The starting design was a 90-residue minibinder set against an archaeal Roadblock/LAMTOR2 domain-containing protein. All structures and outcomes described here are computed predictions, with no experimental confirmation.

Target sequence: MPPATISMTPLHLQLIVPMRILETLRSDASASLAVIIDIEALPIFTSPSGSDASAISGRWAALMQSLAPVSQKSASGPMEELVISGTEGEVIASRLGDSHWLLLVVDDKSMLGRAKYAIAESKSLLQRKL

Starting design: SEEEELEERMEERLERNLEVLEEAREERDDDGDDSDATFSFRFVDNDDEDDGEFYFVEVRMRNPDREAAIEVLRVLLRWFYFLKLESLLS

Backbone model:
């Protein structure tokens, strides 16, 4: 009996590995919230675990939907990153492949560069594990 | 009407920001590459920039043309005036 082919591993890996990468990313960025949003605008991974990300995910998905026609023009590629900064903090949205977005909420505006660096370091691995 | 006034403000703001968009595009062309371009916009709650609350929005996209940059700005201005950018900061 070949236990290495038992499918319990693929399902659990789909949930554990992206969560661990996301938790490490949030910590490295000193972010208060990290969210991965799927193509249907659902917050499929959140850090800290149990966070209520439905409202911010819905608003950012609506923004990305408003922007999608821009990237469908033949001369322009897709939007890769959007940062909104205000007095209360900033949110970084970074594209993860064709069908996901990463949101990172950073309360301290001085950390924007560190947060961008942390995203750049983790982005390829996150894309491969989604 | 209030909607007509807001649309006039949007068009005035769009005109002011077009210079910023052209400057960002010229910097990319001077380097002569096809890499991503970053645009940034500043939005202020009142007309007095010295004491108003403000937002910065940065957008990075691959090989944007002028029309794409204008359409991004138009979408962002609509969010700023009608949907409130602060709602995106939770």
């Amino acid at each position: 009996m070949p236990p290495a082919t038992i499918s319990m591993t693929p399902l659990h890996l789909q949930l554990i590995v992206p969560m661990r990468i996301l938790e490490t990313l949030r910590s490295d960025a000193s972010a208060s919230l990290a969210v991965i949003i799927d193509i249907e605008a659902l917050p499929i991974f959140t850090s800290p675990s149990g966070s209520d990300a439905s409202a911010i995910s819905g608003r950012w998905a609506a923004l990305m939907q408003s922007l999608a026609p821009v990237s469908q023009k033949s001369a322009s590629g897709p939007m890769e990153e959007l940062v909104i900064s205000g007095t209360e903090g900033e949110v970084i949205a970074s594209r993860l492949g064709d069908s996901h977005w990463l949101l990172l909420v950073v309360d301290d505006k001085s950390m924007l560069g560190r947060a961008k660096y942390a995203i750049a370091e983790s982005k390829s691995l996150l894309q491969r594990k989604l | 009407s209030e909607e007509e006034e807001l649309e006039e403000r949007m068009e005035e703001r769009l005109e002011r920001n077009l210079e910023v968009l052209e400057e960002a595009r010229e910097e990319r062309d001077d380097d002569g590459d096809d890499s991503d371009a970053t645009f940034s916009f500043r939005f202020v709650d009142n007309d007095d920039e010295d004491d108003g609350e403000f937002y910065f929005v940065e957008v990075r996209m691959r090989n944007p043309d002028r029309e794409a940059a204008i359409e991004v700005l138009r979408v962002l201005l609509r969010w700023f005036y009608f949907l409130k950018l602060e709602s995106l900061l939770s």

The binder's second strand ran alongside the target strand spanning Glu80 to Gly86, paired through the backbones of binder Phe56, Glu58 and Arg60. Binder Glu58 also formed a salt bridge with target Lys116, and binder Arg60 with target Glu81. In the binder's following loop, Arg62 and Asp65 reached target Ser76, Gly77 and Glu80. The binder's second helix laid Val72, Val75 and Trp79 against the target helix bearing Leu63, Leu67 and Val70, while its Leu88 and Leu89 sat near target Ile84.

## Design 1

M61F, V72L, V75W and L88M together were predicted to weaken binding. Binder Phe61 settled against target Met79 and binder Trp75 reached target Val70, but binder Leu72 kept only target Leu67 of valine's former partners. Binder Met88 lost leucine's hold on target Arg59, Trp60, Leu63 and Ile84. The bulkier helix face may have fitted less well.

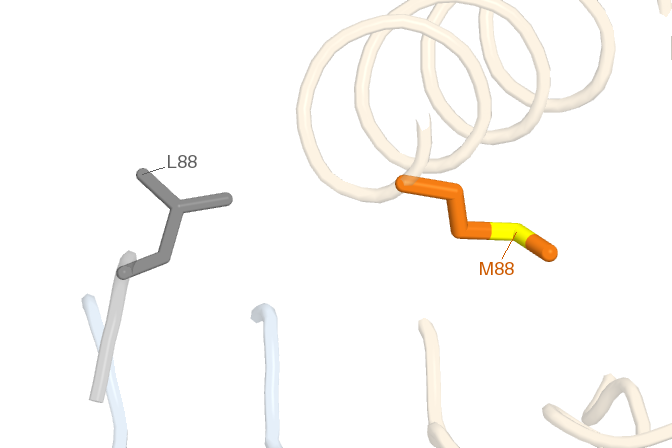
L88M, with the old binder laid onto the new pose, the old side chain gray and the new orange; target residues, blue in other close-ups, are too distant to draw. The close-ups each come from a single predicted structure, whose polar contacts are dashed; the discussion ignores those that don't recur across predictions.

## Design 2

With P64Y, V75G and S87D, computed binding stayed about level, and the starting design remained the parent sequence. Binder Gly75 only grazed target Ser66 and Leu67, binder Asp87 dropped the hydrogen bond to target Arg59, and binder Tyr64 found no lasting partner. New contacts, such as binder Tyr55 against target Ile84, may have compensated.

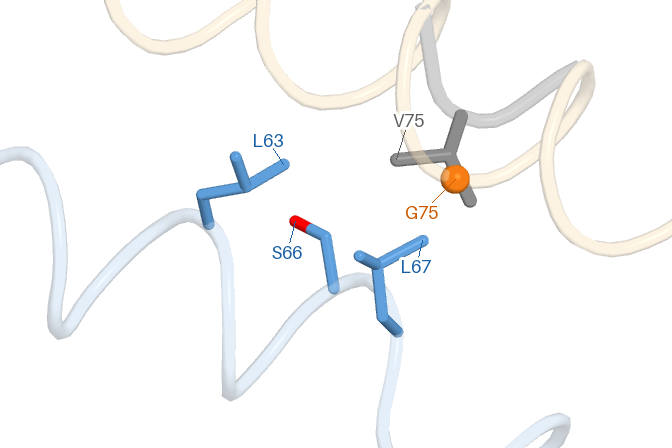
V75G beside target Leu63, Ser66 and Leu67.

## Design 3

The design with V59N, R62N, D65H and S87E scored far below the parent sequence. The binder could not be placed reliably, so its new contacts were unknown. The replaced residues had supplied packing against target Met79, a salt bridge to target Glu80 and hydrogen bonds to target Ser76, Gly77 and Arg59. Disturbing all of these at once was plausibly too much.

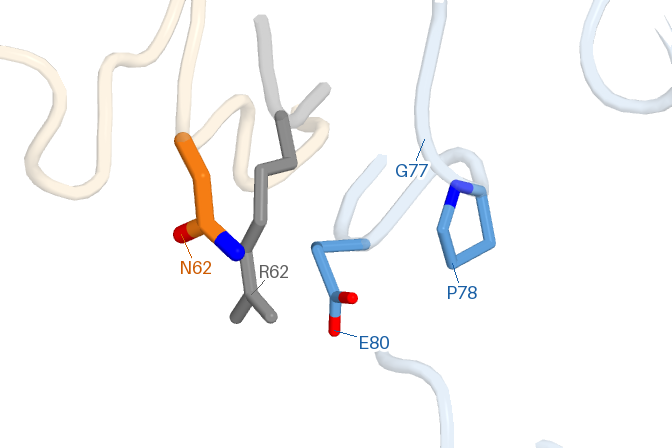
R62N laid onto the earlier design's pose, with target Gly77, Pro78 and Glu80.

## Design 4

E53V, F54D and L83S were predicted to be helpful, and all were carried forward in the new parent sequence. Binder Val53 gave up glutamate's hydrogen bond to target Thr87 but removed a negative charge near target Glu88, possibly easing repulsion. Binder position 54 stayed at the margin and position 83 had no consistent contact, so no single mutation could be credited.

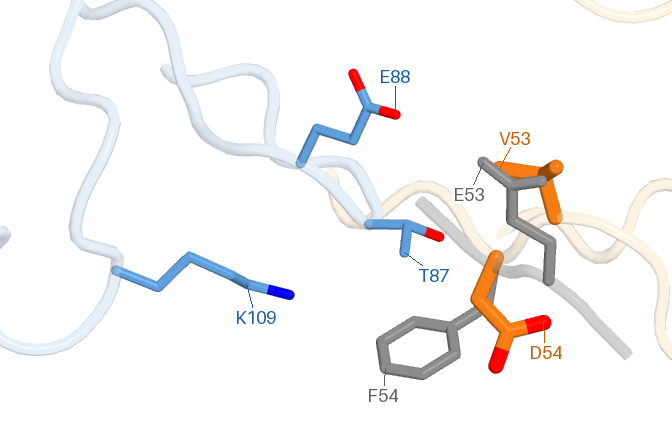
F54D and E53V near target Thr87, Glu88 and Lys109.

## Design 5

Computed binding went down sharply with R60N, N63T and L89S. Binder Asn60 preserved the backbone pairing but, being short and neutral, lost arginine's salt bridge and packing with target Glu81. Binder Ser89 left the patch around target Ile84 and Val91, and binder Thr63 lost an already faint contact. The pose shifted, perhaps because both ends of the interface had loosened.

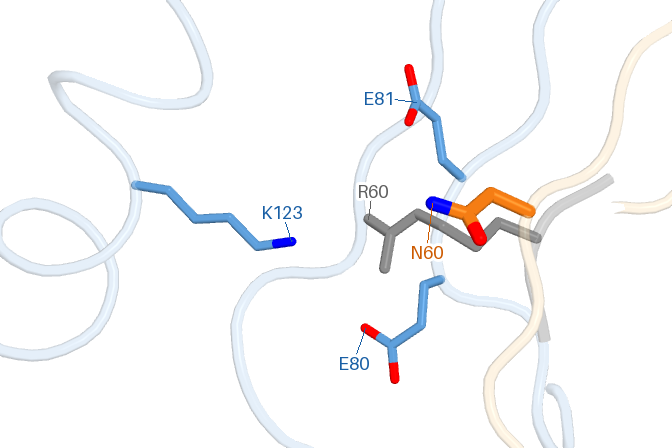
R60N with target Glu80, Glu81 and Lys123.

## Design 6

The modelled interaction got weaker with E58D, L76F and L88F. Binder Asp58 kept its charge but lost the salt bridge to target Lys116, suggesting that reach mattered. Binder Phe88 traded leucine's broad contacts for target Val91 alone. Binder Phe76 gained packing against target Ile84, apparently too little to offset these losses.

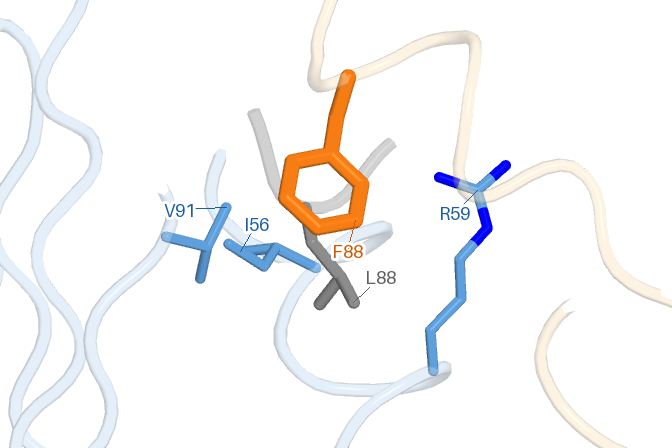
L88F, with the old binder laid onto the new pose, near target Ile56, Arg59 and Val91.

## Design 7

E58F, V59W, W79Y and L89Y were predicted to be harmful as a set. Binder Phe58 lay against target Val83 but had no charge to pair with target Lys116. Binder Trp59 kept valine's partners, binder Tyr79 lost target Ala62, and binder Tyr89 moved from target Ile84 toward the Gly86 to Gly89 stretch. The added aromatic surface seemed a poor exchange for the original contacts.

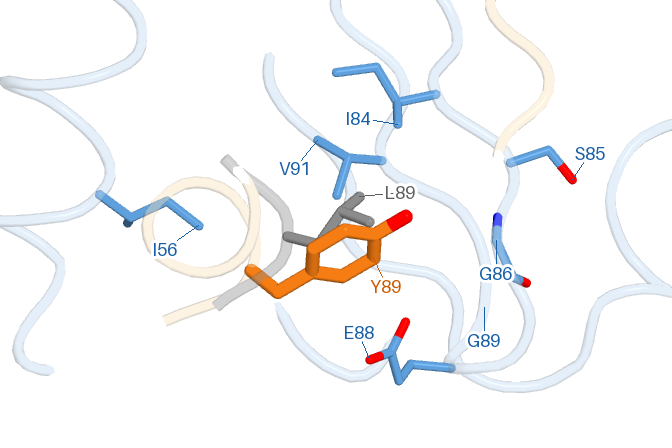
L89Y among target residues including Ile84, Gly86, Glu88, Gly89 and Val91.

## Design 8

Combining M61L, R62E and V75I gave a design that scored below the parent sequence. Binder Leu61 and Ile75 retained their predecessors' packing partners. Binder Glu62 still bonded to the backbone of target Gly77, but it put a negative charge beside target Glu80, making repulsion the likeliest explanation.

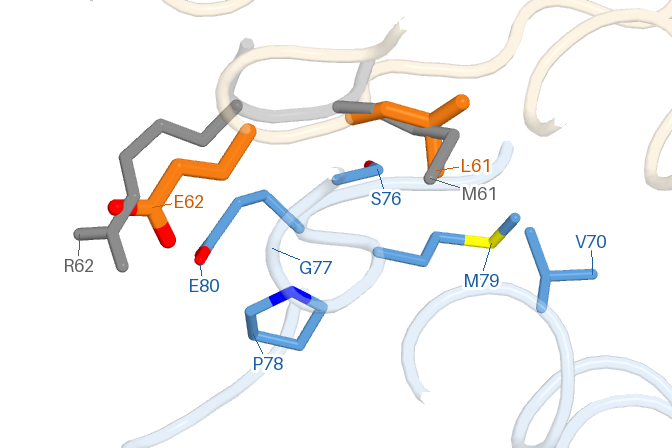
R62E and M61L beside target Val70 and Ser76 through Glu80.

## Design 9

D36Y, F56E, A68E and L89M were predicted to be harmless, and the parent sequence was kept. Binder Glu56 maintained the bond to target Ser85, which used only backbone atoms, and binder Met89 covered the same residues as leucine. Binder Glu68 added a hydrogen bond to target Ser71, binder Tyr36 stayed peripheral, and gains and losses of packing elsewhere appeared to cancel.

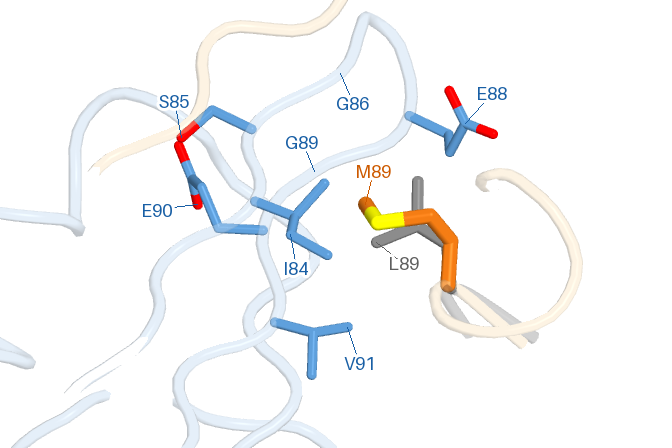
L89M with target residues including Ile84, Glu90 and Val91.

## Design 10

After D36K, Y55L and E58F, computed binding went down. Binder Lys36 touched target Glu80 without forming a salt bridge, and binder Leu55 gained packing against target Ile84. Binder Phe58 again exchanged the charge pair with target Lys116 for contact with target Val83, adding to the suspicion that glutamate was valuable here.

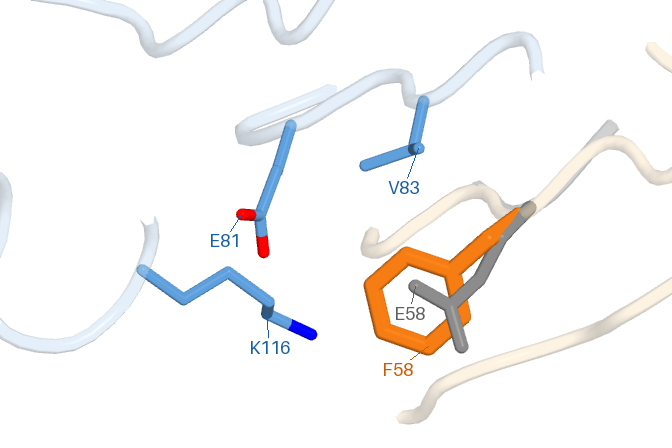
E58F with target Glu81, Val83 and Lys116.

## Design 11

F56E, V57A and V75I left the modelled interaction essentially unchanged and were not carried forward. Binder Glu56 held the backbone bond to target Ser85, and binder Ile75 still rested on target Ser66 and Leu67. The smaller binder Ala57 lost valine's packing against target Ile84, which seemed dispensable in this setting.

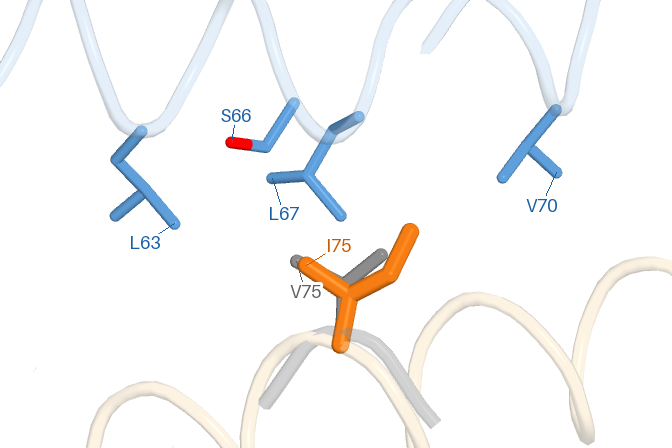
V75I facing target Leu63, Ser66, Leu67 and Val70.

## Design 12

The mutations M61P, R62S, D65N and W79N were predicted to weaken binding. The binder's loop made new hydrogen bonds to target Ser74 and Ser76, and its Pro61 stayed against target Met79. Binder Asn79, however, no longer covered target Ala62 and Leu63. Losing a large ring from that nonpolar patch may have outweighed the loop's gains.

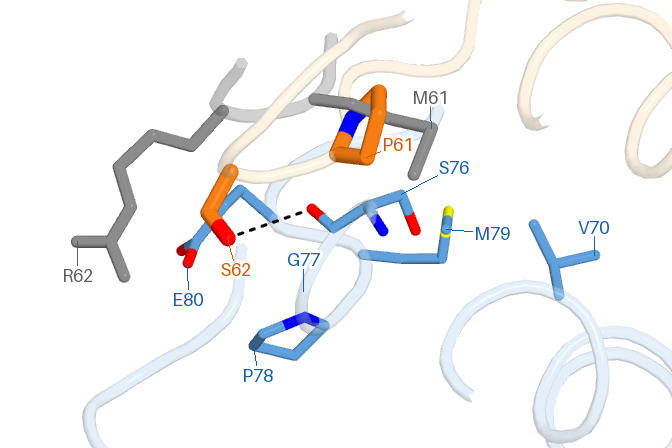
R62S and M61P alongside target Val70 and Ser76 through Glu80.

## Design 13

With Y55R, M61S, A68W and V72D, the modelled interaction got much weaker. Binder Asp72 placed a charge where valine had nestled among target Leu67, Val70 and Met79, and binder Ser61 also withdrew from that methionine. Stripping this hydrophobic cluster probably cost more than was gained by binder Arg55 meeting target Thr87 and binder Trp68 meeting target Ser76.

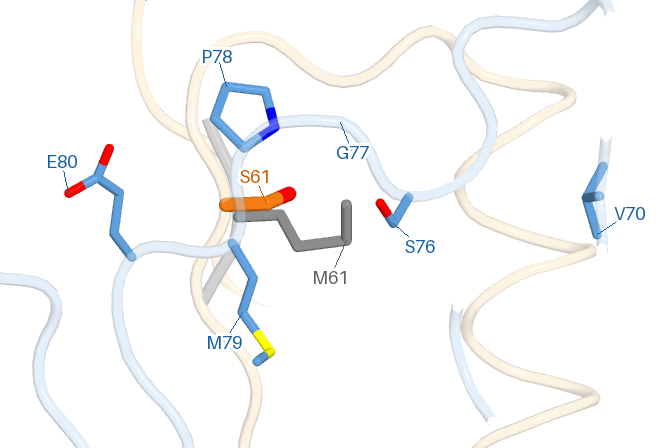
M61S near target Val70 and Ser76 through Glu80.

## Design 14

F56H, R62L, A68F and L88Y were predicted to be very harmful. Binder Tyr88 kept none of leucine's contacts around target Trp60 and Leu63. Binder Phe68 leaned on target Val70 while binder Val72 lost it, suggesting competition for space. Binder His56 and Leu62 retained backbone bonds, although the bond to target Pro78 disappeared.

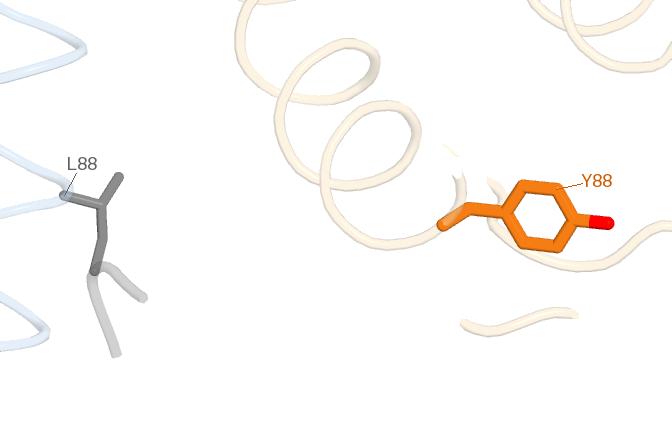
L88Y, with the old binder laid onto the new pose and no target residue near enough to draw.

## Design 15

The design carrying E67Y, S87A and L89W scored below the parent sequence. Each new side chain added packing: binder Tyr67 with target Lys73 and Ser74, binder Ala87 with target Arg59, and binder Trp89 around target Gly89. However, Trp89 left target Ile84, and binder Val57 and Val59 lost packing along the target strand. Gains at the edges may have come at the centre's expense.

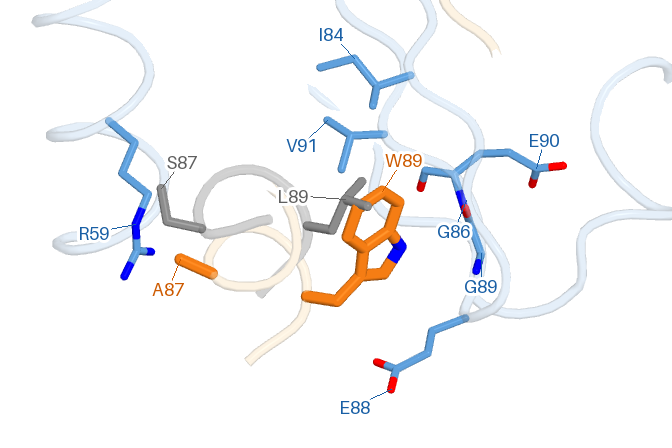
L89W and S87A with target residues including Arg59, Ile84, Gly89 and Val91.

## Design 16

Computed binding fell steeply with V57D, E58Y and E67D. Binder Asp57 left target Ile84 and sat near the like-charged target Glu90. Binder Tyr58 replaced the salt bridge to target Lys116 with hydrogen bonding and packing, while binder Asp67 made no lasting contact. The backbone bond to target Ser85 passed from binder Phe56 to Tyr55, suggesting distorted strand pairing.

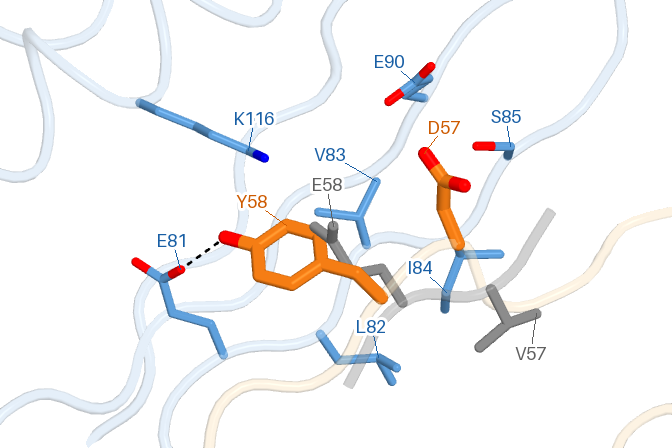
E58Y and V57D with target Glu81 through Ser85, Glu90 and Lys116.

## Design 17

E58I, R60E and S87R were predicted to weaken binding greatly. Binder Glu60 took over the salt bridge to target Lys116 that binder Ile58 could not make, but it now faced target Glu81 with a like charge. Binder Arg87 lost the bond to target Arg59. The placement of charges along the strand apparently mattered more than simply having a salt bridge.

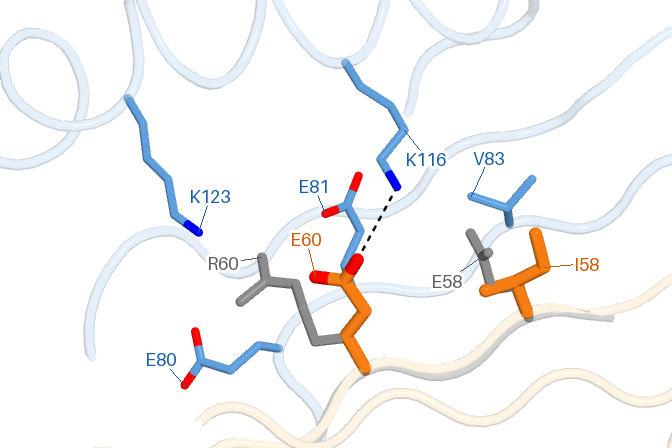
R60E and E58I opposite target Glu80, Glu81, Val83, Lys116 and Lys123.

## Design 18

The modelled interaction got stronger with M61Y, D65N, A68L and L76I, and this design became the parent sequence. Binder Tyr61 extended methionine's packing from target Met79 onto Pro78, and proline is often a good partner for an aromatic ring. Binder Asn65 hydrogen-bonded to target Ser76, which aspartate had only brushed, and binder Ile76 gained hydrophobic contact with target Leu82. Binder Leu68 remained marginal. The individual contributions could not be separated.

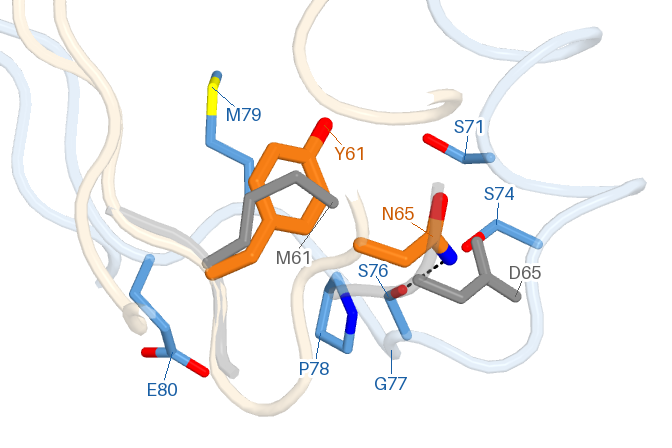
M61Y and D65N beside target Ser71, Ser74 and Ser76 through Glu80.

## Design 19

With F56M, N65T and V72N, the design scored far below the new parent sequence. The contacts did little to explain this: binder Met56 still paired with target Ser85, binder Thr65 bonded to target Ser76, and binder Asn72 touched target Leu67. One possibility is the cost of burying a polar amide against leucine, which would fit the earlier design with aspartate at binder position 72.

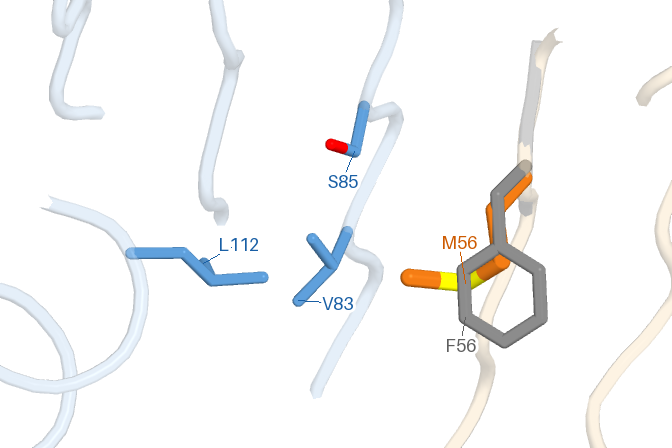
F56M near target Val83, Ser85 and Leu112.

## The resulting binder

Design 18 was the best overall and scored far above the starting design. It carried E53V, F54D, M61Y, D65N, A68L, L76I and L83S.

Final sequence: SEEEELEERMEERLERNLEVLEEAREERDDDGDDSDATFSFRFVDNDDEDDGVDYFVEVRYRNPNRELAIEVLRVILRWFYFSKLESLLS

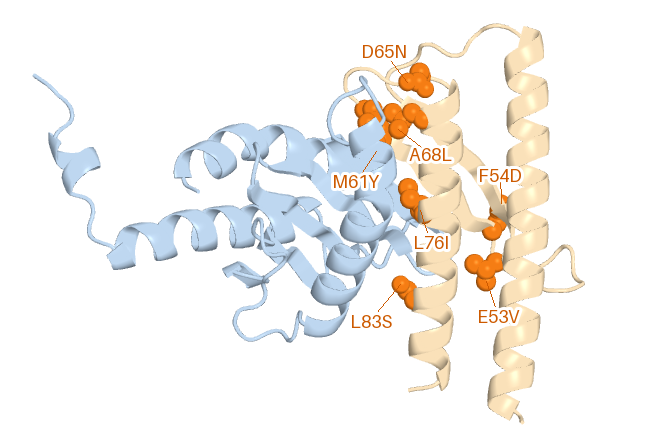
The whole final complex, with the target pale blue, the binder pale orange and side chains that differ from the start as orange spheres.

Because mutations always came in groups, preferences at single positions are inferences. The predictions favored a binder strand paired with target Glu80 through Ser85, presenting Glu58 to the target's Lys116 and Arg60 to its Glu81. Every design that replaced either binder residue fared worse, as did every one that replaced binder Arg62 near target Glu80. The best binder loop offered an aromatic Tyr61 to target Pro78 and Met79, and a polar Asn65 to target Ser76.

On the binder's helix, the predictions favored a compact, nonpolar Val72 against target Leu67, an aliphatic Ile76 against target Leu82, and the large Trp79 over target Ala62 and Leu63. Binder positions 56 and 75 tolerated some variation. Designs replacing binder Leu88 all scored lower, although it was not among the final design's main contacts. The predictions argued against polar residues at binder position 72, acids at binder positions 57, 60 and 62 near the target's glutamates, and extra bulk gained at the expense of existing salt bridges or hydrophobic packing.